# An antibody Fv against an archaeal NAD(P)-dependent oxidoreductase

The binder covered a surface of helices and loops, where charged side chains surrounded a hydrophobic patch, on an NAD(P)-dependent oxidoreductase from a Candidatus Bathyarchaeota archaeon. All structures and outcomes here were computed, and experiments might show otherwise.

Target sequence, possibly a single domain: MTKLGILGLGKMGSAFALNLLLKGHEVHVYNRSKERLRELVAKGAIAHPSPYELGKSVDVVVTSLTDQDVVEIIVMGKDGALHGMKRGALWIEMSTIDPDASHQASKQRSQGSIGLMPQS

Starting Fv: VH: EVQLVESGAEVKKPGASVKVSCKASGYTDDYDPLHWVRQAPGQRLEWMGWIIRKKGRAKYSQKFQDRVTITRDTSASTAYMELSSLRSEDTAIYYCARKLQSDDDSRDYEFEGGLGYWGQGTLVTVSS VL: QSALTQPASVSGSPGQSITISCTGTSSDVGDLDHVSWFQQHPGKAPKLMLYDASIRPSGVSSRFSGSKSGNTASLTISGLQAEDEADYYCSSNVDYFIYVFGGGTKLTVL

Predicted starting complex, target first:
């Protein structure tokens, strides 16, 4: 069973996490605001104290944040999810599904640091 | 051990610019933001912005975005904060600062750590 | 705009315990999940005493402790000593890696 991690529990990230939980997936979450973490945990999500710890626990990492530079810190930095991710794990950048955005990037974690463009 | 060493004090006239440097050593992660924070006499600390050393990308507080530019040396050991169109109220001590980081072998703490590393501060005096 | 409020001053005698409060006045700081506390002596850079409301960095005395309840965080200094006389600032994140600071509290040791 694929374990899914959501980094960022804004409006879109929370909705995505809830939909996955309702479909019976194992959902792991991280967010700056602990209130939003507690809300998702009450619905069956597994919270983590850092992106690194979340990355260690999942097969797919989904980032849903509004600031691309923050995404790079929380994925690529020393304590970022990339450094916890297993060989063959995927990173999906959800902020790139905004149809008005012209400079979005997607990443995946595999052997080496490779990302995928999110499906619209 | 992380150390942040700033450039020396500056005296400037209104309308000029100032460029403060911050040399980082003991640095293990060039994605970790380097922050700039100022403190005018008798006033609170004010966050001005940060730079991601690896990318050379900076973020600015809304208050300063029109007058501040944060850059780095391509070797990435030194960051710079330039404040333009100086006014007397820009007289302050300017600090660079960085968040605490875990060791590579221990990542059991909360991700949003505090600003644990500070430069010694650079006094900028703006007077006629 | 000020998102964090601190008392202007607090005092105590050597050996006493004192508490300095930091109250969030804006939804951006939430329940103060990421409050830091800084000690600043005259002419010195701030020193991080606590982060994430209650965690002490290495090298900080166990006389310094922190807690939070609702939108108020507290710094407690036990066994007050003369060298604790300083300004104390709280800070919080208003977004990832974006900080705001309280107005500061002057601690006087009598």

The prefixes H: and L: mark the binder's heavy and light chains, and unprefixed residues belong to the target. Numbering is sequential along each chain. Each round was built on and compared with the parent, the best design up to that point.

## Round 1

The replacement was H:lysine 55 to arginine, in CDR-H2, where the lysine rested against Glu72. It was expected to leave binding about as it was, and was not kept. Arginine preserved the packing and added a salt bridge to Glu72, apparently worth little, perhaps because water competes for exposed charges.

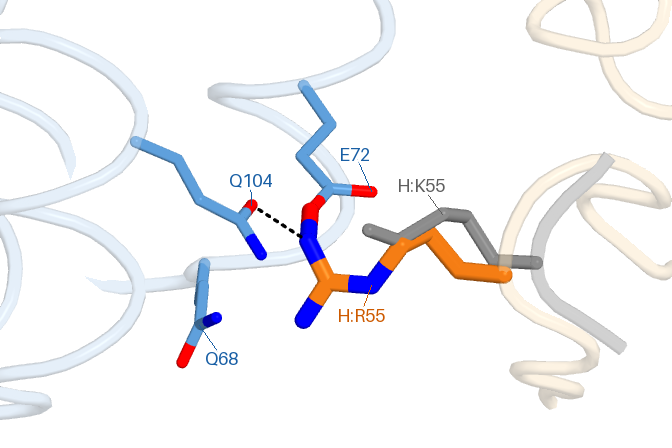
H:Lysine 55 to arginine near Gln68, Glu72 and Gln104, with the old side chain gray, the new one orange and target residues blue. Only one of the repeated predictions is pictured each time, with dashes for its possible hydrogen bonds; the text counts only contacts that most of the models share.

## Round 2

Four replacements came together: H:proline 33 to phenylalanine, H:lysine 55 to leucine, H:lysine 99 to arginine and L:valine 94 to methionine. H:Pro33 had lain against Ile73 and H:Lys55 against Glu72, while H:Lys99 grazed Asp79 and L:Val94 grazed Arg32.

The predicted hold on the target loosened greatly, and the parent stood. The variant could not be placed reliably. A bulky ring may have crowded Ile73, but no single replacement could be blamed.

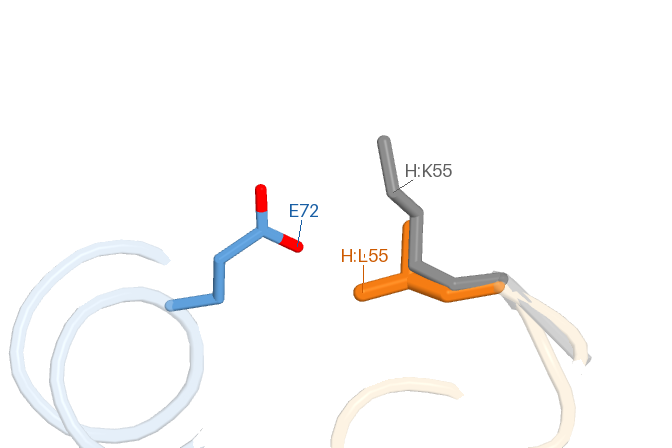
H:Lysine 55 to leucine, shown with Glu72.

## Round 3

CDR-H3 received H:aspartate 108 to isoleucine, H:tyrosine 109 to arginine, H:glutamate 110 to arginine and H:phenylalanine 111 to tyrosine. H:Asp108 had brushed Glu53, and H:Tyr109 had brushed Pro49 and Ser50. H:Glu110 formed a salt bridge with Lys34. H:Phe111 packed against Tyr30, Ser50, Pro51, Ile74 and Asp79, with a backbone hydrogen bond to Pro49.

The set was a predicted improvement and became the parent. H:Arg109 formed a salt bridge with Asp79, hydrogen-bonded to Ser50 through its backbone, and both packed against and hydrogen-bonded to Tyr52. H:Ile108 met Asp79 and H:Arg110 met Glu53, whereas H:Tyr111 had no stable contact in this model. A more positive loop plausibly suited these acidic residues, although the credit belonged to the whole set.

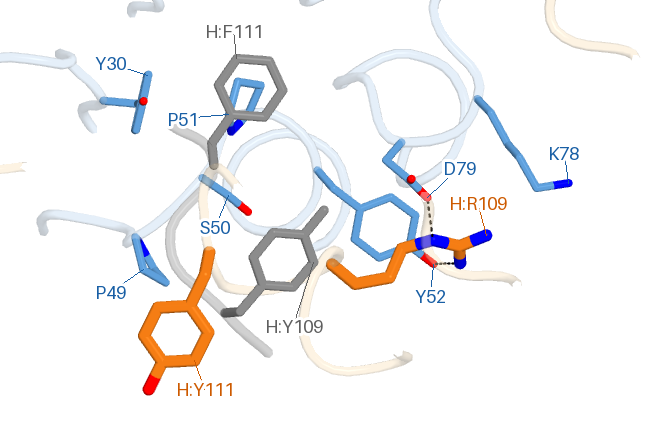
H:Phenylalanine 111 to tyrosine and H:tyrosine 109 to arginine, with Tyr30, Pro49, Ser50, Tyr52 and Asp79.

## Round 4

In CDR-L3, L:phenylalanine 97 to serine altered a residue lying on Val70, Ile73 and Ile74. The change was computed to be unfavorable and was discarded. Serine made no lasting contact, probably being too small and polar to cover this hydrophobic patch.

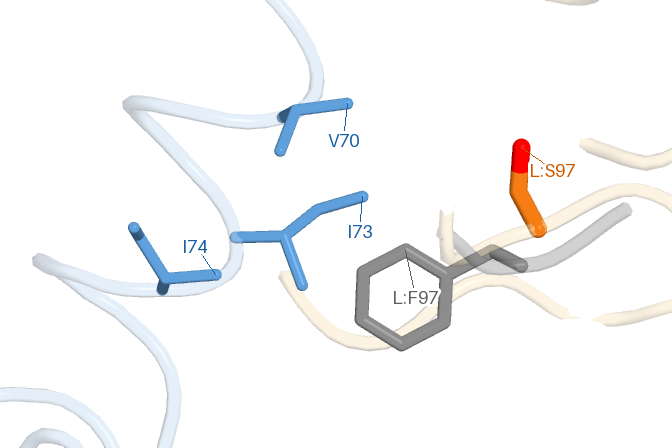
L:Phenylalanine 97 to serine, with Val70, Ile73 and Ile74.

## Round 5

H:Arginine 110 to glutamine removed a charge from a side chain that leaned on Glu53. Binding was expected to stay much the same, so the parent remained. Glutamine only skimmed Pro49, Ser50 and Glu53, suggesting that the arginine's packing had contributed little.

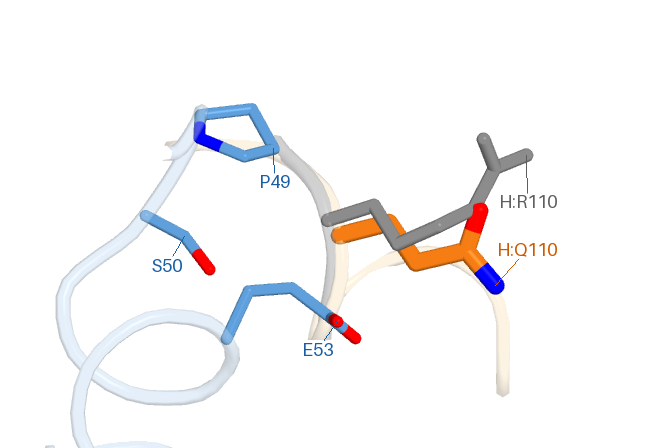
H:Arginine 110 to glutamine, with Pro49, Ser50 and Glu53.

## Round 6

L:Asparagine 93 to threonine changed a CDR-L3 residue that packed against and hydrogen-bonded to Arg32. The modelled hold tightened, and the replacement was carried forward. Threonine retained a hydrogen bond to Arg32 without the packing. Elsewhere, H:Arg110 reached Pro49 and L:Tyr96 lost its bond to the Arg32 backbone. These contacts did not clearly explain the gain, though a branched side chain may have steadied the loop.

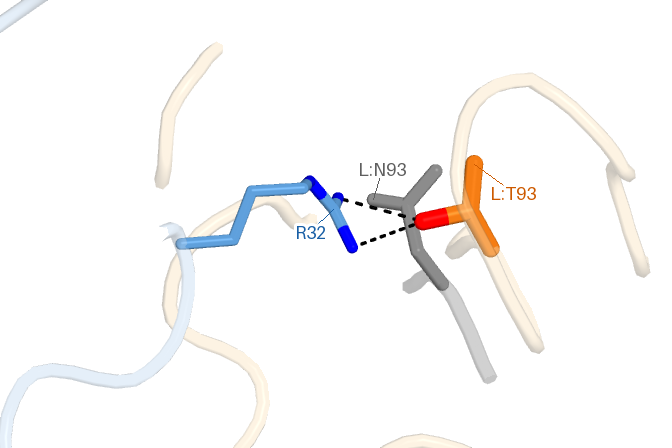
L:Asparagine 93 to threonine, with Arg32.

## Round 7

H:Glutamine 101 to glutamate placed a charge on a CDR-H3 residue that rested against Lys78. It was predicted to be a large regression from the parent and was dropped. Glutamate gained a salt bridge to Lys78, but H:Asp103 lost its own, and the H:Ser102 backbone released Asp79. Another carboxylate in this acidic loop may have competed for the lysine or been repelled by Asp79.

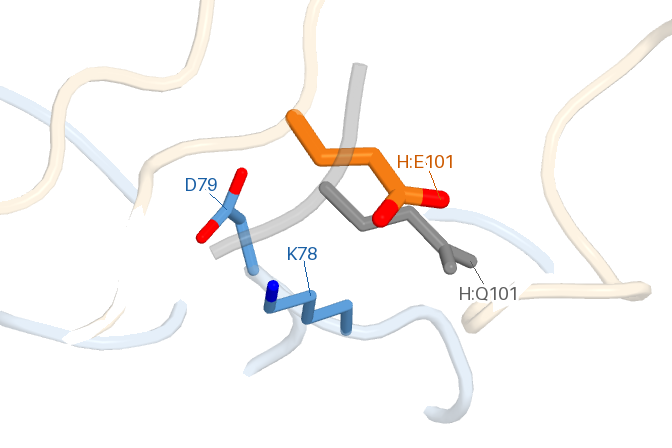
H:Glutamine 101 to glutamate, with Lys78 and Asp79.

## Round 8

H:Serine 102 to glycine altered a residue that hydrogen-bonded to Asp79 through both backbone and side chain. The predicted effect was unfavorable, and serine stayed. Only the backbone bond survived, and H:Ile108 also left Asp79. The missing hydroxyl and glycine's flexibility were both plausible causes.

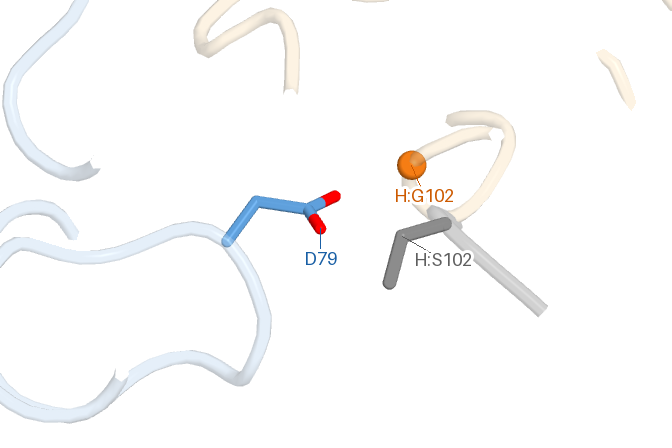
H:Serine 102 to glycine, with Asp79.

## Round 9

H:Threonine 28 to aspartate changed a CDR-H1 position with no persistent target contact. It was expected to weaken binding greatly and was rejected. Aspartate made no contact either, yet CDR-H3 shifted, with H:Asp103 leaving Lys78 and H:Ile108 moving from Asp79 to Pro49. The effect seemed indirect, and the contacts did not account for its size.

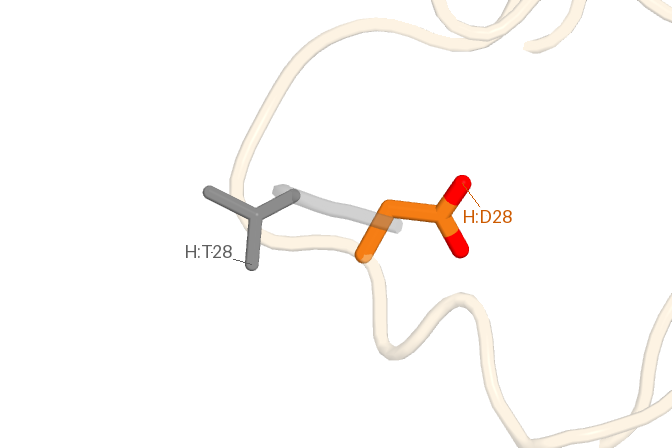
H:Threonine 28 to aspartate, with the old binder laid onto the new pose and no target residue near enough to draw.

## Round 10

H:Glutamine 101 to proline revisited the residue lying against Lys78. The computed hold loosened, leaving the parent in place. Proline still touched Lys78, but the H:Asp103 salt bridge was again lost. Since charged and uncharged replacements both fared worse, glutamine may have supported a loop shape that neither reproduced.

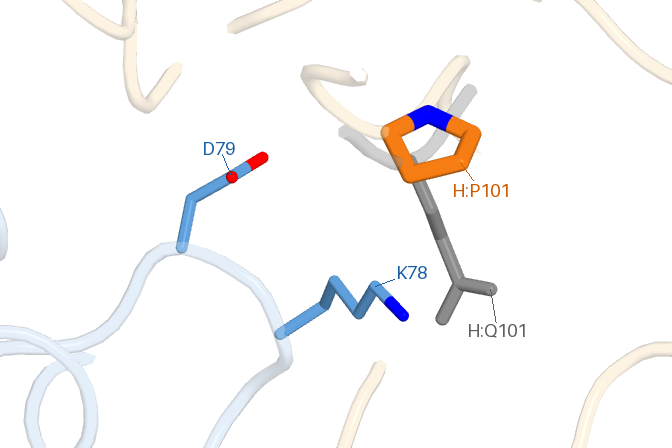
H:Glutamine 101 to proline, with Lys78 and Asp79.

## Round 11

H:Arginine 110 to glutamate reversed the charge of a residue then touching Pro49 and Glu53. The prediction showed no real change from the parent, which was retained. Glutamate merely brushed Pro49 and Ser50. With positive, neutral and negative residues all comparable, this position was unlikely to have driven the gain of round 3.

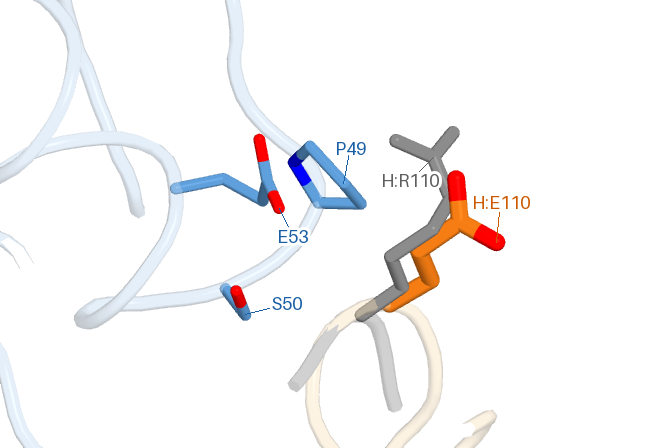
H:Arginine 110 to glutamate, with Pro49, Ser50 and Glu53.

## Round 12

H:Leucine 100 to serine changed a CDR-H3 residue that had no stable contact with the target. It was modelled as unfavorable and was not adopted. Serine grazed Asp79, while H:Asp103 and H:Ile108 shifted as in round 9. Leucine may have braced the loop from within the antibody.

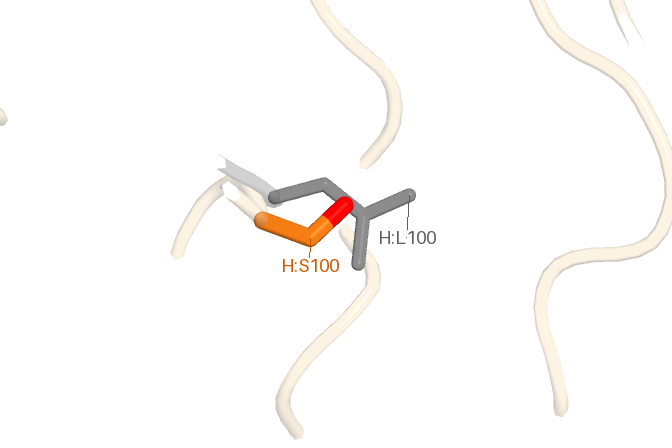
H:Leucine 100 to serine, with no target residue near enough to draw.

## Round 13

H:Glycine 113 to lysine added a side chain at another CDR-H3 position without a lasting contact. It was expected to improve binding, and the variant became the parent. Lysine itself remained out of steady contact. However, H:Asp104 took over the Lys78 salt bridge from H:Asp103, the H:Ser102 backbone switched from Asp79 to Lys78, and H:Ile108 reached Glu53. Lysine may have restrained the loop or offset its negative charge. Evidently, losing the H:Asp103 bridge did not by itself decide an outcome.

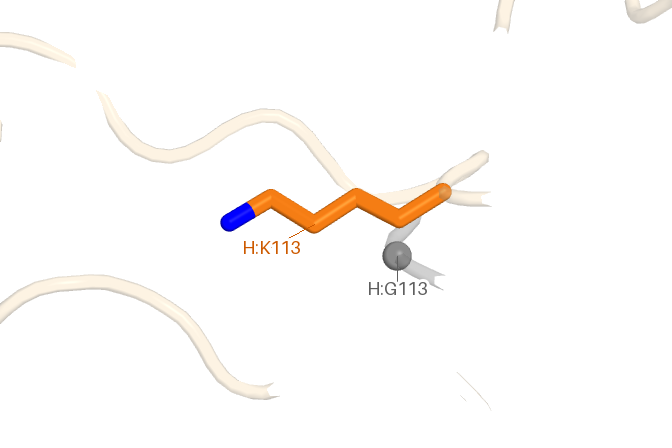
H:Glycine 113 to lysine, with no target residue near enough to draw.

## Round 14

This round combined H:isoleucine 52 to phenylalanine, L:aspartate 28 to proline, L:aspartate 95 to glutamate and L:tyrosine 96 to arginine. H:Ile52 had packed against Asp69 and Ile73, and both aspartates had skimmed Arg32. L:Tyr96 lay against Tyr30, Arg32, Leu65 and Val70 and hydrogen-bonded to the Arg32 backbone.

The predicted hold loosened sharply, and the set was discarded. No trustworthy pose emerged. Putting a positive charge in a partly hydrophobic site beside Arg32 was a plausible cause, but was not tested alone.

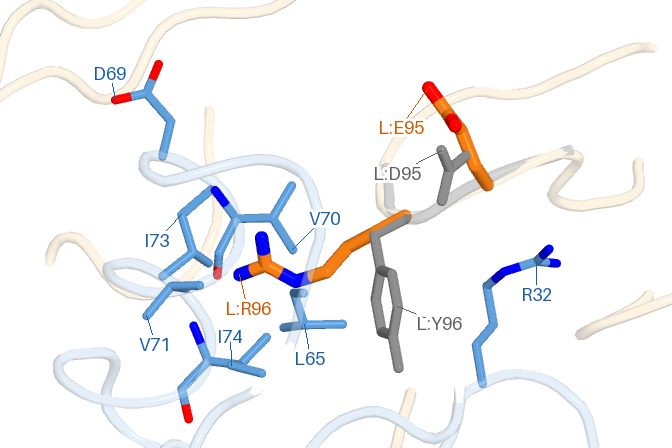
L:Tyrosine 96 to arginine and L:aspartate 95 to glutamate, laid onto the earlier design's pose, with Arg32, Leu65, Val70 and Ile73.

## Round 15

The replacements were H:lysine 55 to threonine, L:aspartate 28 to arginine, L:threonine 93 to asparagine and L:phenylalanine 97 to tyrosine. H:Lys55 had by then formed a salt bridge with Glu72. L:Asp28 grazed Arg32, L:Thr93 hydrogen-bonded to it through backbone and side chain, and L:Phe97 covered Val70, Ile73 and Ile74.

Together they were a predicted regression, and the parent stood. H:Thr55 scarcely reached Glu72, which paired with H:Arg57 instead, and L:Arg28 had no stable contact. L:Asn93 kept only the backbone bond, and L:Tyr97 touched only Ile73. Undoing round 6 and thinning the hydrophobic contact may both have contributed.

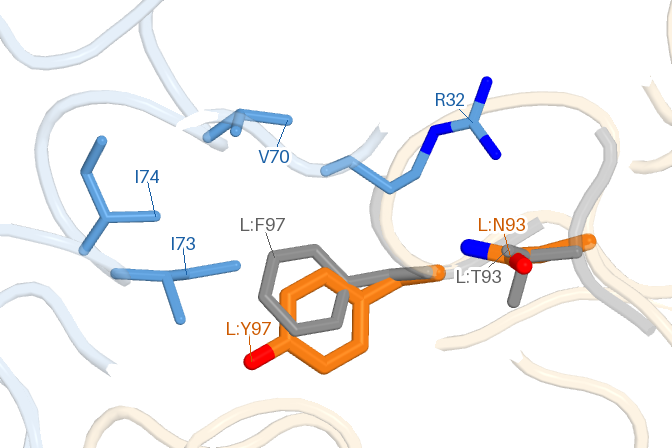
L:Phenylalanine 97 to tyrosine and L:threonine 93 to asparagine, with Arg32, Val70, Ile73 and Ile74.

## Round 16

The set comprised H:tyrosine 31 to tryptophan, H:lysine 55 to serine, H:serine 102 to arginine and L:valine 94 to glutamine. H:Tyr31 had rested on Glu72 and Met76, and H:Lys55 had paired with Glu72. H:Ser102 hydrogen-bonded to Lys78 and Asp79, and the L:Val94 backbone to Arg32.

The combination was computed to be strongly unfavorable and was rejected. H:Trp31 extended to Gly77 and Gln104, H:Ser55 hydrogen-bonded to Glu72, and L:Gln94 kept the backbone bond. H:Arg102, however, made no lasting contact, and H:Asp104 lost Lys78. Disruption around Lys78 and Asp79 would fit round 8, although this round did not isolate it.

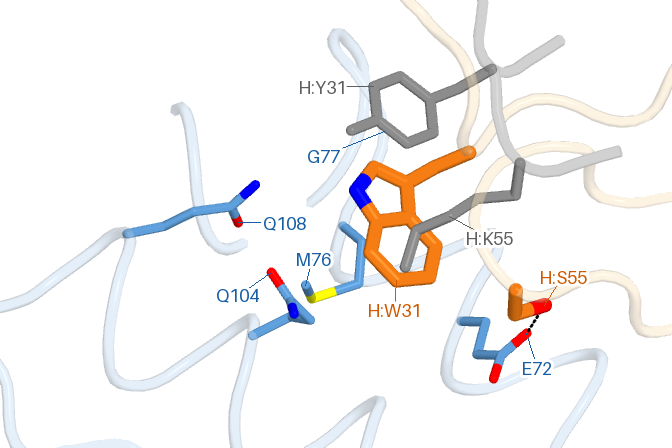
H:Tyrosine 31 to tryptophan and H:lysine 55 to serine, with Glu72, Met76, Gly77 and Gln104.

## The best design and what the target favored

The best design was that of round 13, predicted to bind far better than the start, with a confidently modelled interface. It carried H:Ile108, H:Arg109, H:Arg110, H:Tyr111, H:Lys113 and L:Thr93.

Final Fv: VH: EVQLVESGAEVKKPGASVKVSCKASGYTDDYDPLHWVRQAPGQRLEWMGWIIRKKGRAKYSQKFQDRVTITRDTSASTAYMELSSLRSEDTAIYYCARKLQSDDDSRIRRYEKGLGYWGQGTLVTVSS VL: QSALTQPASVSGSPGQSITISCTGTSSDVGDLDHVSWFQQHPGKAPKLMLYDASIRPSGVSSRFSGSKSGNTASLTISGLQAEDEADYYCSSTVDYFIYVFGGGTKLTVL

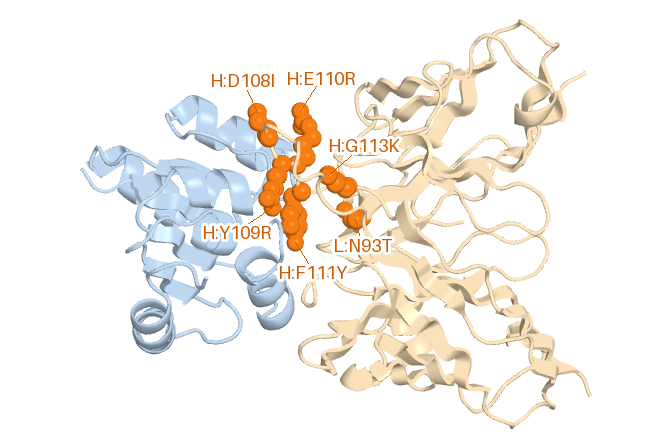
The final complex, with the target pale blue, the binder pale orange and side chains that differ from the start as orange spheres.

The predictions favored hydrophobic cover for Val70, Ile73 and Ile74, supplied by L:Phe97 alongside L:Tyr96, H:Pro33 and H:Ile52. In the final model, H:Tyr111 also occupied the site of the original phenylalanine, between Tyr30, Pro51 and Ile74. Of these positions, only L:Phe97 was varied alone.

Around that patch, the predictions favored small hydrogen-bonding side chains, with H:Ser102 at Asp79 and L:Thr93 at Arg32. Complementary charges completed the modelled interface: H:Arg109 at Asp79, H:Asp104 at Lys78, and basic CDR-H2 residues at Asp67, Asp69 and Glu72. H:Lys55 tolerated arginine, and H:Arg110 tolerated either a neutral or an acidic replacement.

Residues with little or no contact also mattered, with H:Thr28, H:Leu100, H:Gln101 and H:Lys113 preferred over the alternatives tried. The predictions argued against adding acids at H:Thr28 or H:Gln101, putting proline at H:Gln101, or shrinking L:Phe97, H:Leu100 or H:Ser102. They also gave no reason to pursue a salt bridge for its own sake, since new ones appeared in neutral and poorer variants as well as in better ones.